The target is a DUF3887 domain-containing protein from Myroides, and the sequence used may represent just one domain of it. Its site combines a helical surface bearing aromatic side chains with a charged strand and loop. The binder is an antibody Fv. All structures and binding effects here are predictions from modelled interfaces, not measurements.

Target sequence: MRKIFTILLMALAFVACKDTKQSKSLGDQRAGESVIGYYYSFVMSQQFDSIANYVDDDSFTDQQVADLLKVIKERKDSLGTVQSFKMTDWKLTEQNKKEKTKDFYFDYEVTYANKTTKERVFLERDGKELKISKIEFDVQ

Starting Fv: VH: EVQLQQSGPVLVKPGASVKISCKASGYTFTDYEIHWVRQSNGKSLEWIGRIDPEDGWTSYKHNFKDKASLTVDKSSSTAYMELHSLTSEDSAVYYCAREGFDYWGQGTTLTVSS VL: QAVVTQESALTTSPGETVTLTCRSSTGLISDLHQVNWVQEKPDHLFTGLIAGTTYRLPGVPARFSGSLIGDKAALTITGAQTEDEAIYFCALAFPPIIVFGGGTKLTVL

Computed backbone of the complex, before any changes:
Amino acid sequence: MRKIFTILLMALAFVACKDTKQSKSLGDQRAGESVIGYYYSFVMSQQFDSIANYVDDDSFTDQQVADLLKVIKERKDSLGTVQSFKMTDWKLTEQNKKEKTKDFYFDYEVTYANKTTKERVFLERDGKELKISKIEFDVQ
Amino acid sequence: EVQLQQSGPVLVKPGASVKISCKASGYTFTDYEIHWVRQSNGKSLEWIGRIDPEDGWTSYKHNFKDKASLTVDKSSSTAYMELHSLTSEDSAVYYCAREGFDYWGQGTTLTVSS
Amino acid sequence: QAVVTQESALTTSPGETVTLTCRSSTGLISDLHQVNWVQEKPDHLFTGLIAGTTYRLPGVPARFSGSLIGDKAALTITGAQTEDEAIYFCALAFPPIIVFGGGTKLTVL
Repeated sequence: MRKIFTILLMALAFVACKDTKQSKSLGDQRAGESVIGYYYSFVMSQQFDSIANYVDDDSFTDQQVADLLKVIKERKDSLGTVQSFKMTDWKLTEQNKKEKTKDFYFDYEVTYANKTTKERVFLERDGKELKISKIEFDVQ
Repeated sequence: EVQLQQSGPVLVKPGASVKISCKASGYTFTDYEIHWVRQSNGKSLEWIGRIDPEDGWTSYKHNFKDKASLTVDKSSSTAYMELHSLTSEDSAVYYCAREGFDYWGQGTTLTVSS
Repeated sequence: QAVVTQESALTTSPGETVTLTCRSSTGLISDLHQVNWVQEKPDHLFTGLIAGTTYRLPGVPARFSGSLIGDKAALTITGAQTEDEAIYFCALAFPPIIVFGGGTKLTVL
């Protein structure tokens, strides 16, 4: 009973829903918001080394991770700390059912101490793992 | 009785690779993930990664993605961790633990010394 | 700059109630963090005590309980015994990773 319950708990992030349409599902939205929520939580708490755990290793070289972290630190220095974040839209941008991959973007309204701006966070799912593949700052 | 039996202590020189084994018994091996954790200086614990024995799926902490490789052999109910390009900073005691951290191996002491 | 922090050491006496805490630098610890508590005794003997924040694992004495208190996770030992002298770690899930606290050395005099 407990081992079955433990297995179900570990699988809850992936059991969320069944998408009857080809494009979007509630499970994909929840999984994306969860990953991005942890990302912003580490940004807000200034745990910059932890952010690397949320980026896709195939999309980012080690230098590109370092560059991303540098941008995030510079934004904290110029705009202040992130005070809040709110998802405003999301979209499935690509799906390959044979490769079991999906690509998404999520739009966030991000409130820094000194500015509110839009950030677009791109995610890739490869099997069980959903990771950040790109971030666009100050969108529009 | 759930048991995780690890391979014995290892002394190697910098640059080497080692493979640590973790043999599981007393439960259905494929029902639980195996997690790997290291303890440096007898103090702090670092989570390294996990493997699902059912399908071999792995997940690693970012700083271990090039350091560790996790595999399983379902037929022997054994999990393995290979550690690459070792340095003195990798000297630690390495543990396998069952998902939920309820049962742990006895630890494998790794010493990397010139 | 640790993500998960614990008291470095606590001292108690047999029969007393002691509470160990686990705090995240990211803020509130909730049921979603699935807090696990692990005991390390001499010679690297690790055993699980609590899983899923509150679930006492089979074979663990009833004096151990897990809970959330304010923004923190807590392990409470009600009526501490001399054999409870050990190091206690919490582990928090931050999918896809797990982060351990630094451990609390509990001394029972």

Numbering runs sequentially along each chain. H: and L: mark the binder's heavy and light chains, and unprefixed residues belong to the target. Each candidate is built on and compared with the reference, the best design so far, which is initially the starting Fv.

## Candidate 1: H:E33S+L:F94W

H:Glu33 in CDR-H1 has no stable target contact, while L:Phe94 in CDR-L3 rests against Tyr38 and Phe42 and hydrogen-bonds through its backbone to Tyr54. The predicted effect on binding is a loss. L:Trp94 keeps these contacts and H:Ser33 adds none, but H:Glu99 leaves Thr6, L:Val3 leaves Phe42, and L:Pro95 loses its backbone bond to Tyr54. The larger ring may displace its neighbours, although either substitution could be responsible.

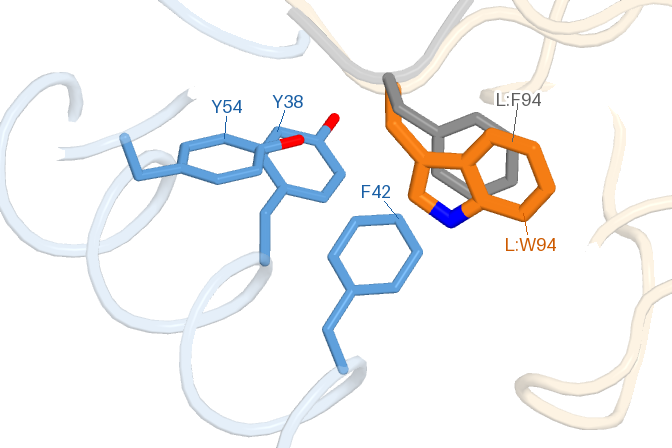
L:F94W beside Tyr38, Phe42 and Tyr54, with the old side chain gray, the new one orange and target residues blue. The close-ups each come from a single predicted structure, whose polar contacts are dashed; the text goes by what most predictions agree on, which may be fewer bonds.

## Candidate 2: H:D52W+H:W57Y+H:S59A

In CDR-H2, H:Asp52 forms a salt bridge with Lys128, H:Trp57 lies against Lys128 and Glu129, and H:Ser59 only grazes Glu129. We would expect this variant to bind far more weakly than the reference. No reliable binding mode emerges. Exchanging a charge partner of Lys128 for a bulky neutral ring is a plausible cause, but it is not tested separately.

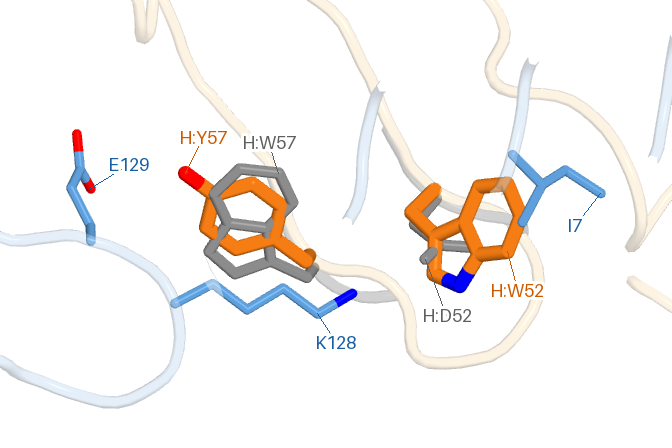
H:W57Y and H:D52W overlaid on the reference pose, near Ile7, Lys128 and Glu129.

## Candidate 3: L:I97W

L:Ile97 in CDR-L3 sits against Asn53. With L:I97W, modelled binding comes out far weaker than for the reference. The Fv cannot be placed with confidence, suggesting that the loop, as it stands, does not accommodate the larger side chain.

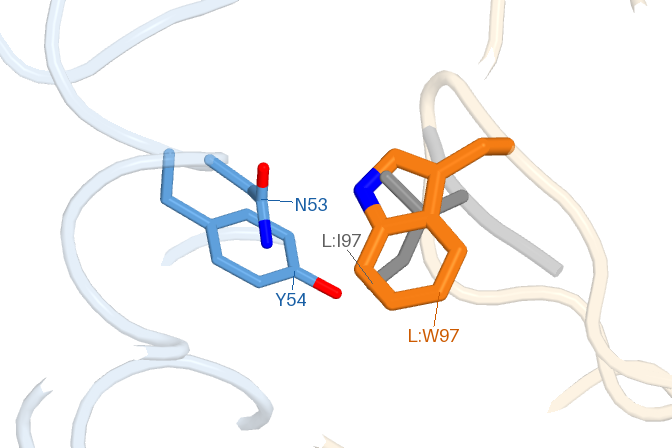
L:I97W beside Asn53 and Tyr54.

## Candidate 4: H:D55Y+H:E99N+L:F94L

H:Asp55 in CDR-H2 pairs with Lys128, H:Glu99 in CDR-H3 touches Thr6, and L:Phe94 meets Tyr38, Phe42 and Tyr54. In silico, affinity declines sharply relative to the reference. The complex has no dependable arrangement. Removing a salt-bridging carboxylate and shrinking the side chain against the aromatic patch could both contribute.

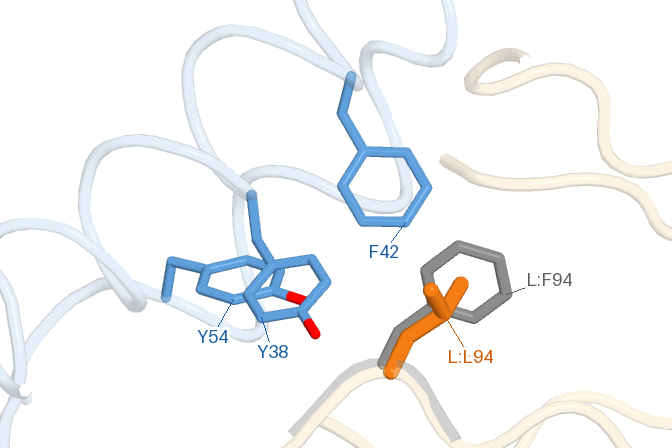
L:F94L overlaid on the reference pose, near Tyr38, Phe42 and Tyr54.

## Candidate 5: L:F94M

This substitution replaces only the L:Phe94 ring that lies against Tyr38 and Phe42. The binding prediction is essentially no change. L:Met94 preserves that packing and the backbone bond to Tyr54, although hydrogen bonds from L:Ser25 to Gln47 and from L:Pro95 to Tyr54 disappear. A flexible hydrophobic chain apparently serves here about as well as a ring.

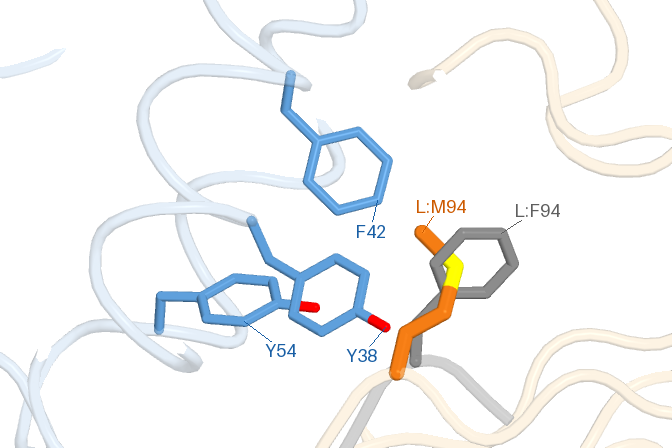
L:F94M beside Tyr38, Phe42 and Tyr54.

## Candidate 6: L:F94W+L:P96L

L:Phe94 contacts Tyr38, Phe42 and Tyr54, and nearby L:Pro96 rests on Tyr54. We would expect much weaker binding than for the reference. The model finds no convincing placement. Proline restricts backbone geometry, so replacing it while enlarging a neighbour may distort CDR-L3.

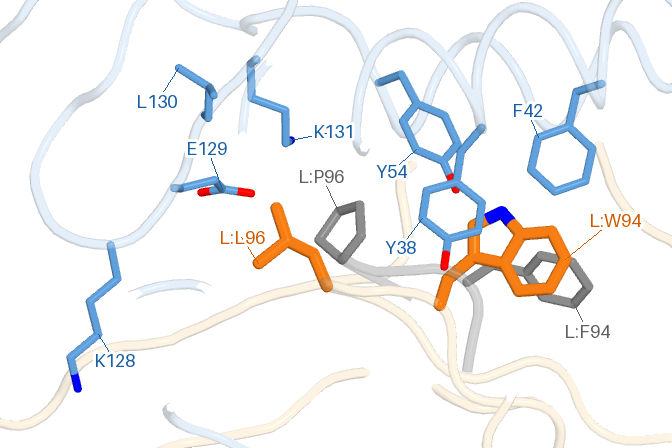
L:P96L and L:F94W overlaid on the reference pose, near Tyr38, Phe42, Tyr54 and Lys128 to Lys131.

## Candidate 7: L:Y55W+L:P96N

L:Tyr55 in CDR-L2 makes no lasting target contact, whereas L:Pro96 touches Tyr54. With this pair, computed binding comes out far weaker than for the reference. The binding mode is uncertain. The proline replacement is the likelier cause because it lies at the interface, though an indirect effect of L:Trp55 remains possible.

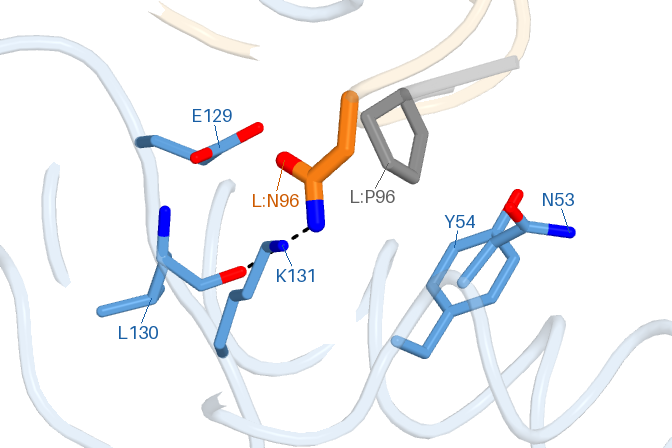
L:P96N beside Asn53, Tyr54, Glu129, Leu130 and Lys131.

## Candidate 8: L:P96N

Here L:Pro96, which lies against Tyr54, is replaced alone. In silico, affinity falls steeply relative to the reference. The Fv shifts, and L:Asn96 trades Tyr54 for Glu129, Lys131 and a hydrogen bond to the Leu130 backbone. H:Glu33 pairs with Lys128 as H:Asp55 lets go, and the light-chain N-terminus bonds to Ser50, while the H:Glu99 contact with Thr6 and the L:Val3 contact with Phe42 vanish. The new polar contacts seemingly fail to compensate for the lost packing.

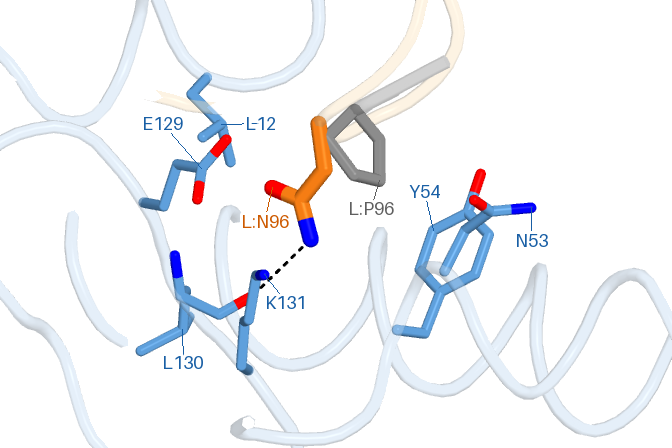
L:P96N with Leu12, Asn53, Tyr54, Glu129, Leu130 and Lys131.

## Candidate 9: L:P95K

L:Pro95 in CDR-L3 leans on Tyr38 and makes a backbone hydrogen bond to Tyr54. The predicted effect on binding is a gain, and this candidate becomes the reference. L:Lys95 retains both interactions, while the backbones of L:Leu32 and L:Ala93 gain hydrogen bonds to Tyr38. No new salt bridge appears, so the benefit probably comes from a loop that settles better around Tyr38, with lysine's aliphatic stem supplying the packing.

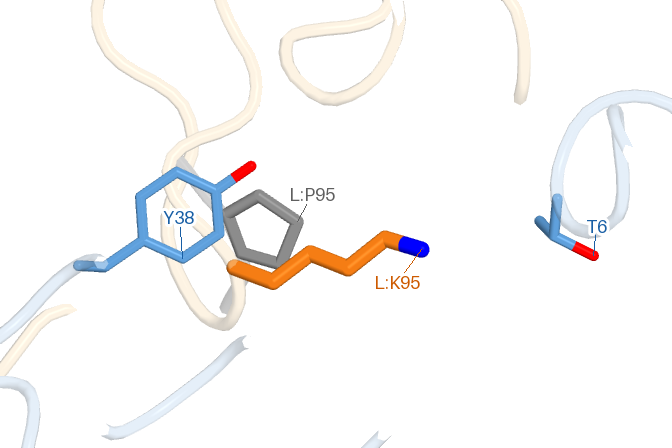
L:P95K with Thr6 and Tyr38.

## Candidate 10: L:T54S+L:F94M+L:P96N

L:Thr54 in CDR-L2 has no persistent contact, and L:Phe94 still meets Tyr38, Phe42 and Tyr54. In the new reference, L:Pro96 touches Glu129 and Lys131 as well as Tyr54. We would expect this variant to bind far more weakly than the reference. It yields no trustworthy complex. The earlier single substitutions point to L:P96N more than L:F94M.

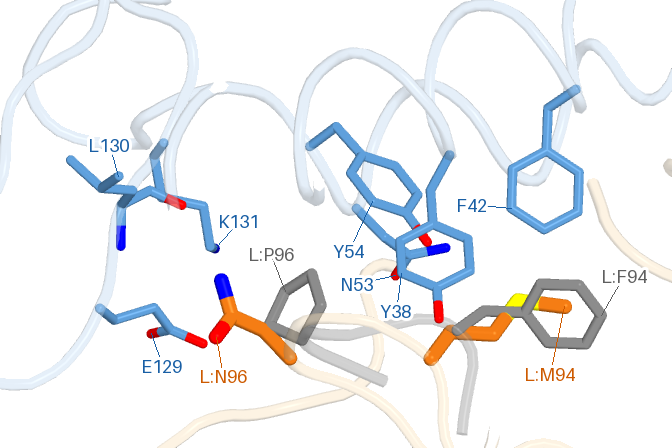
L:P96N and L:F94M overlaid on the reference pose, near Tyr38, Phe42, Asn53, Tyr54 and Glu129 to Lys131.

## Candidate 11: L:P96N

L:Pro96, spanning Tyr54, Glu129 and Lys131, is now replaced alone with L:Lys95 present. Modelled binding comes out much weaker than for the reference. No well-defined placement results, so L:Lys95 apparently cannot make up for the missing proline.

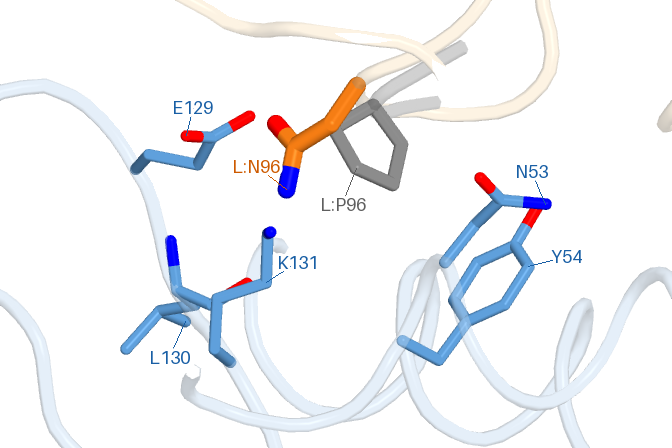
L:P96N overlaid on the reference pose, near Asn53, Tyr54, Glu129, Leu130 and Lys131.

## Candidate 12: L:Q34E+L:P96N+L:I97W

L:Gln34 in CDR-L1 brushes Phe5, L:Pro96 touches Tyr54, Glu129 and Lys131, and L:Ile97 meets Asn53. In silico, affinity improves over the reference, and all three substitutions are carried forward.

The Fv repositions. L:Trp97 lies against Phe42, Ser50, Asn53 and Tyr54 and hydrogen-bonds to Tyr54, while L:Asn96 touches Tyr54 and Glu129 and bonds to the Leu130 backbone. L:Glu34 has no stable contact. L:His33 reaches Tyr38 and L:Lys95 reaches Val35, but L:Val3 leaves Gln47, and the backbone bonds from L:Ala93 to Tyr38 and L:Lys95 to Tyr54 are lost.

L:P96N and L:I97W were each unfavourable alone, which suggests cooperation: removing the proline may let the indole fit, and the indole may anchor the loosened loop. Contributions from L:Glu34 or the inherited L:Lys95 cannot be excluded.

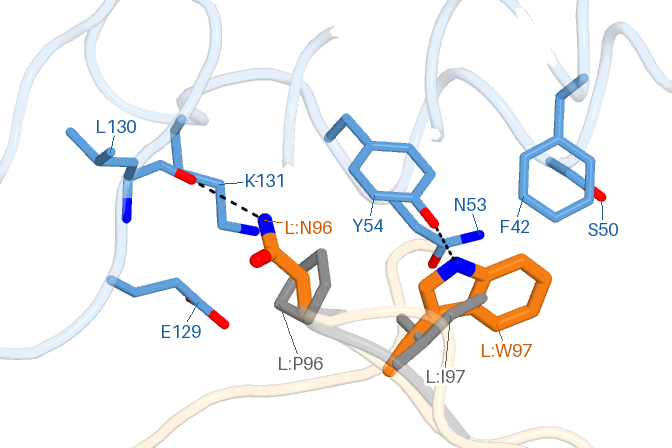
L:P96N and L:I97W with Phe42, Ser50, Asn53, Tyr54 and Glu129 to Lys131.

## Candidate 13: L:T26I+L:F94M

L:Thr26 in CDR-L1 touches Ser41 and Phe42, and L:Phe94 contacts Tyr38, Phe42 and Tyr54. The binding prediction is a gain, making this candidate the reference. L:Ile26 keeps the threonine's contacts and extends to Tyr38, while L:Met94 preserves those of the phenylalanine. Better hydrophobic coverage by isoleucine is a reasonable explanation, since L:F94M alone was about neutral, but that comparison used a different CDR-L3.

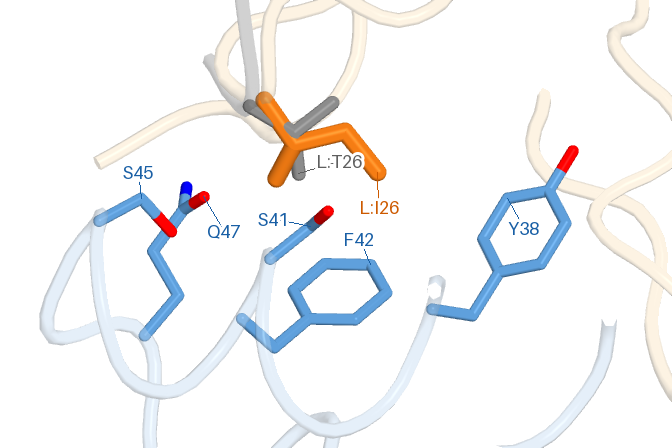
L:T26I with Tyr38, Ser41, Phe42, Ser45 and Gln47.

## Candidate 14: H:R50H+H:S59R+L:I26S

In CDR-H2, H:Arg50 forms a salt bridge with Glu129 and H:Ser59 hydrogen-bonds to it, while L:Ile26 covers Tyr38, Ser41 and Phe42. We would expect far weaker binding than for the reference. The complex cannot be modelled with confidence. Both partners of Glu129 change as a hydrophobic side chain shrinks, so damage to either region could explain the result.

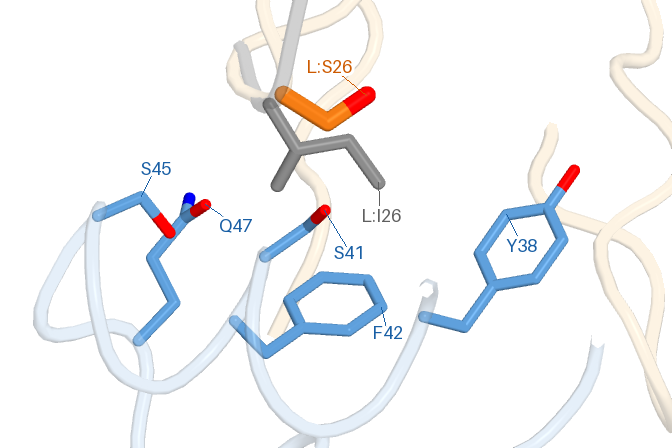
L:I26S overlaid on the reference pose, near Tyr38, Ser41, Phe42, Ser45 and Gln47.

## The resulting design and the target's preferences

The best design overall is candidate 13, carrying L:T26I+L:Q34E+L:F94M+L:P95K+L:P96N+L:I97W. It has a confidently modelled interface and is predicted to bind far better than the starting Fv.

Final Fv: VH: EVQLQQSGPVLVKPGASVKISCKASGYTFTDYEIHWVRQSNGKSLEWIGRIDPEDGWTSYKHNFKDKASLTVDKSSSTAYMELHSLTSEDSAVYYCAREGFDYWGQGTTLTVSS VL: QAVVTQESALTTSPGETVTLTCRSSIGLISDLHEVNWVQEKPDHLFTGLIAGTTYRLPGVPARFSGSLIGDKAALTITGAQTEDEAIYFCALAMKNWIVFGGGTKLTVL

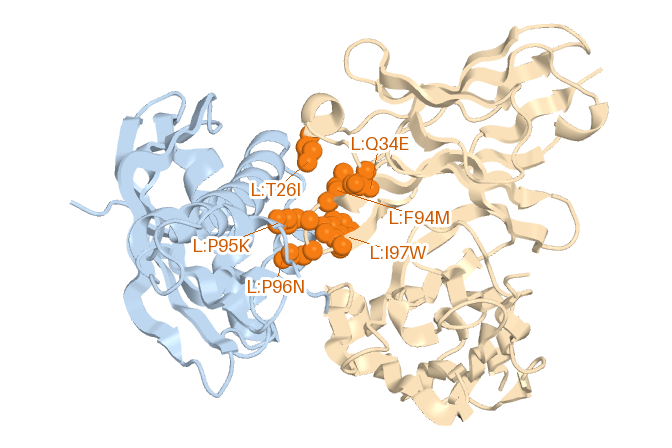
The final complex, with the target pale blue, the binder pale orange and side chains that differ from the start as orange spheres.

The predictions favour hydrophobic coverage of Tyr38, Phe42 and Tyr54 by the light chain: isoleucine at L:26, methionine or phenylalanine at L:94, and lysine at L:95, whose long side chain finally lies along Ser34, Val35 and Tyr38. Tryptophan at L:97 and asparagine at L:96, which reaches the Leu130 backbone, are favoured only together, in a design that also has L:Glu34 and L:Lys95.

On the charged side, the favoured design keeps H:Asp52 and H:Asp55 against Lys128, H:Arg50 and H:Ser59 against Glu129, and H:Trp57 across both, although none is tested individually. Framework residues complete the interface, with H:His62 at Asn53 and Asp57, H:Lys65 at Asp62, and the light-chain N-terminus at Gln47.

The predictions argue against changing L:96 or L:97 alone and, less certainly, against tryptophan at L:94, a small polar residue at L:26, or removal of the charge partners of Lys128 and Glu129.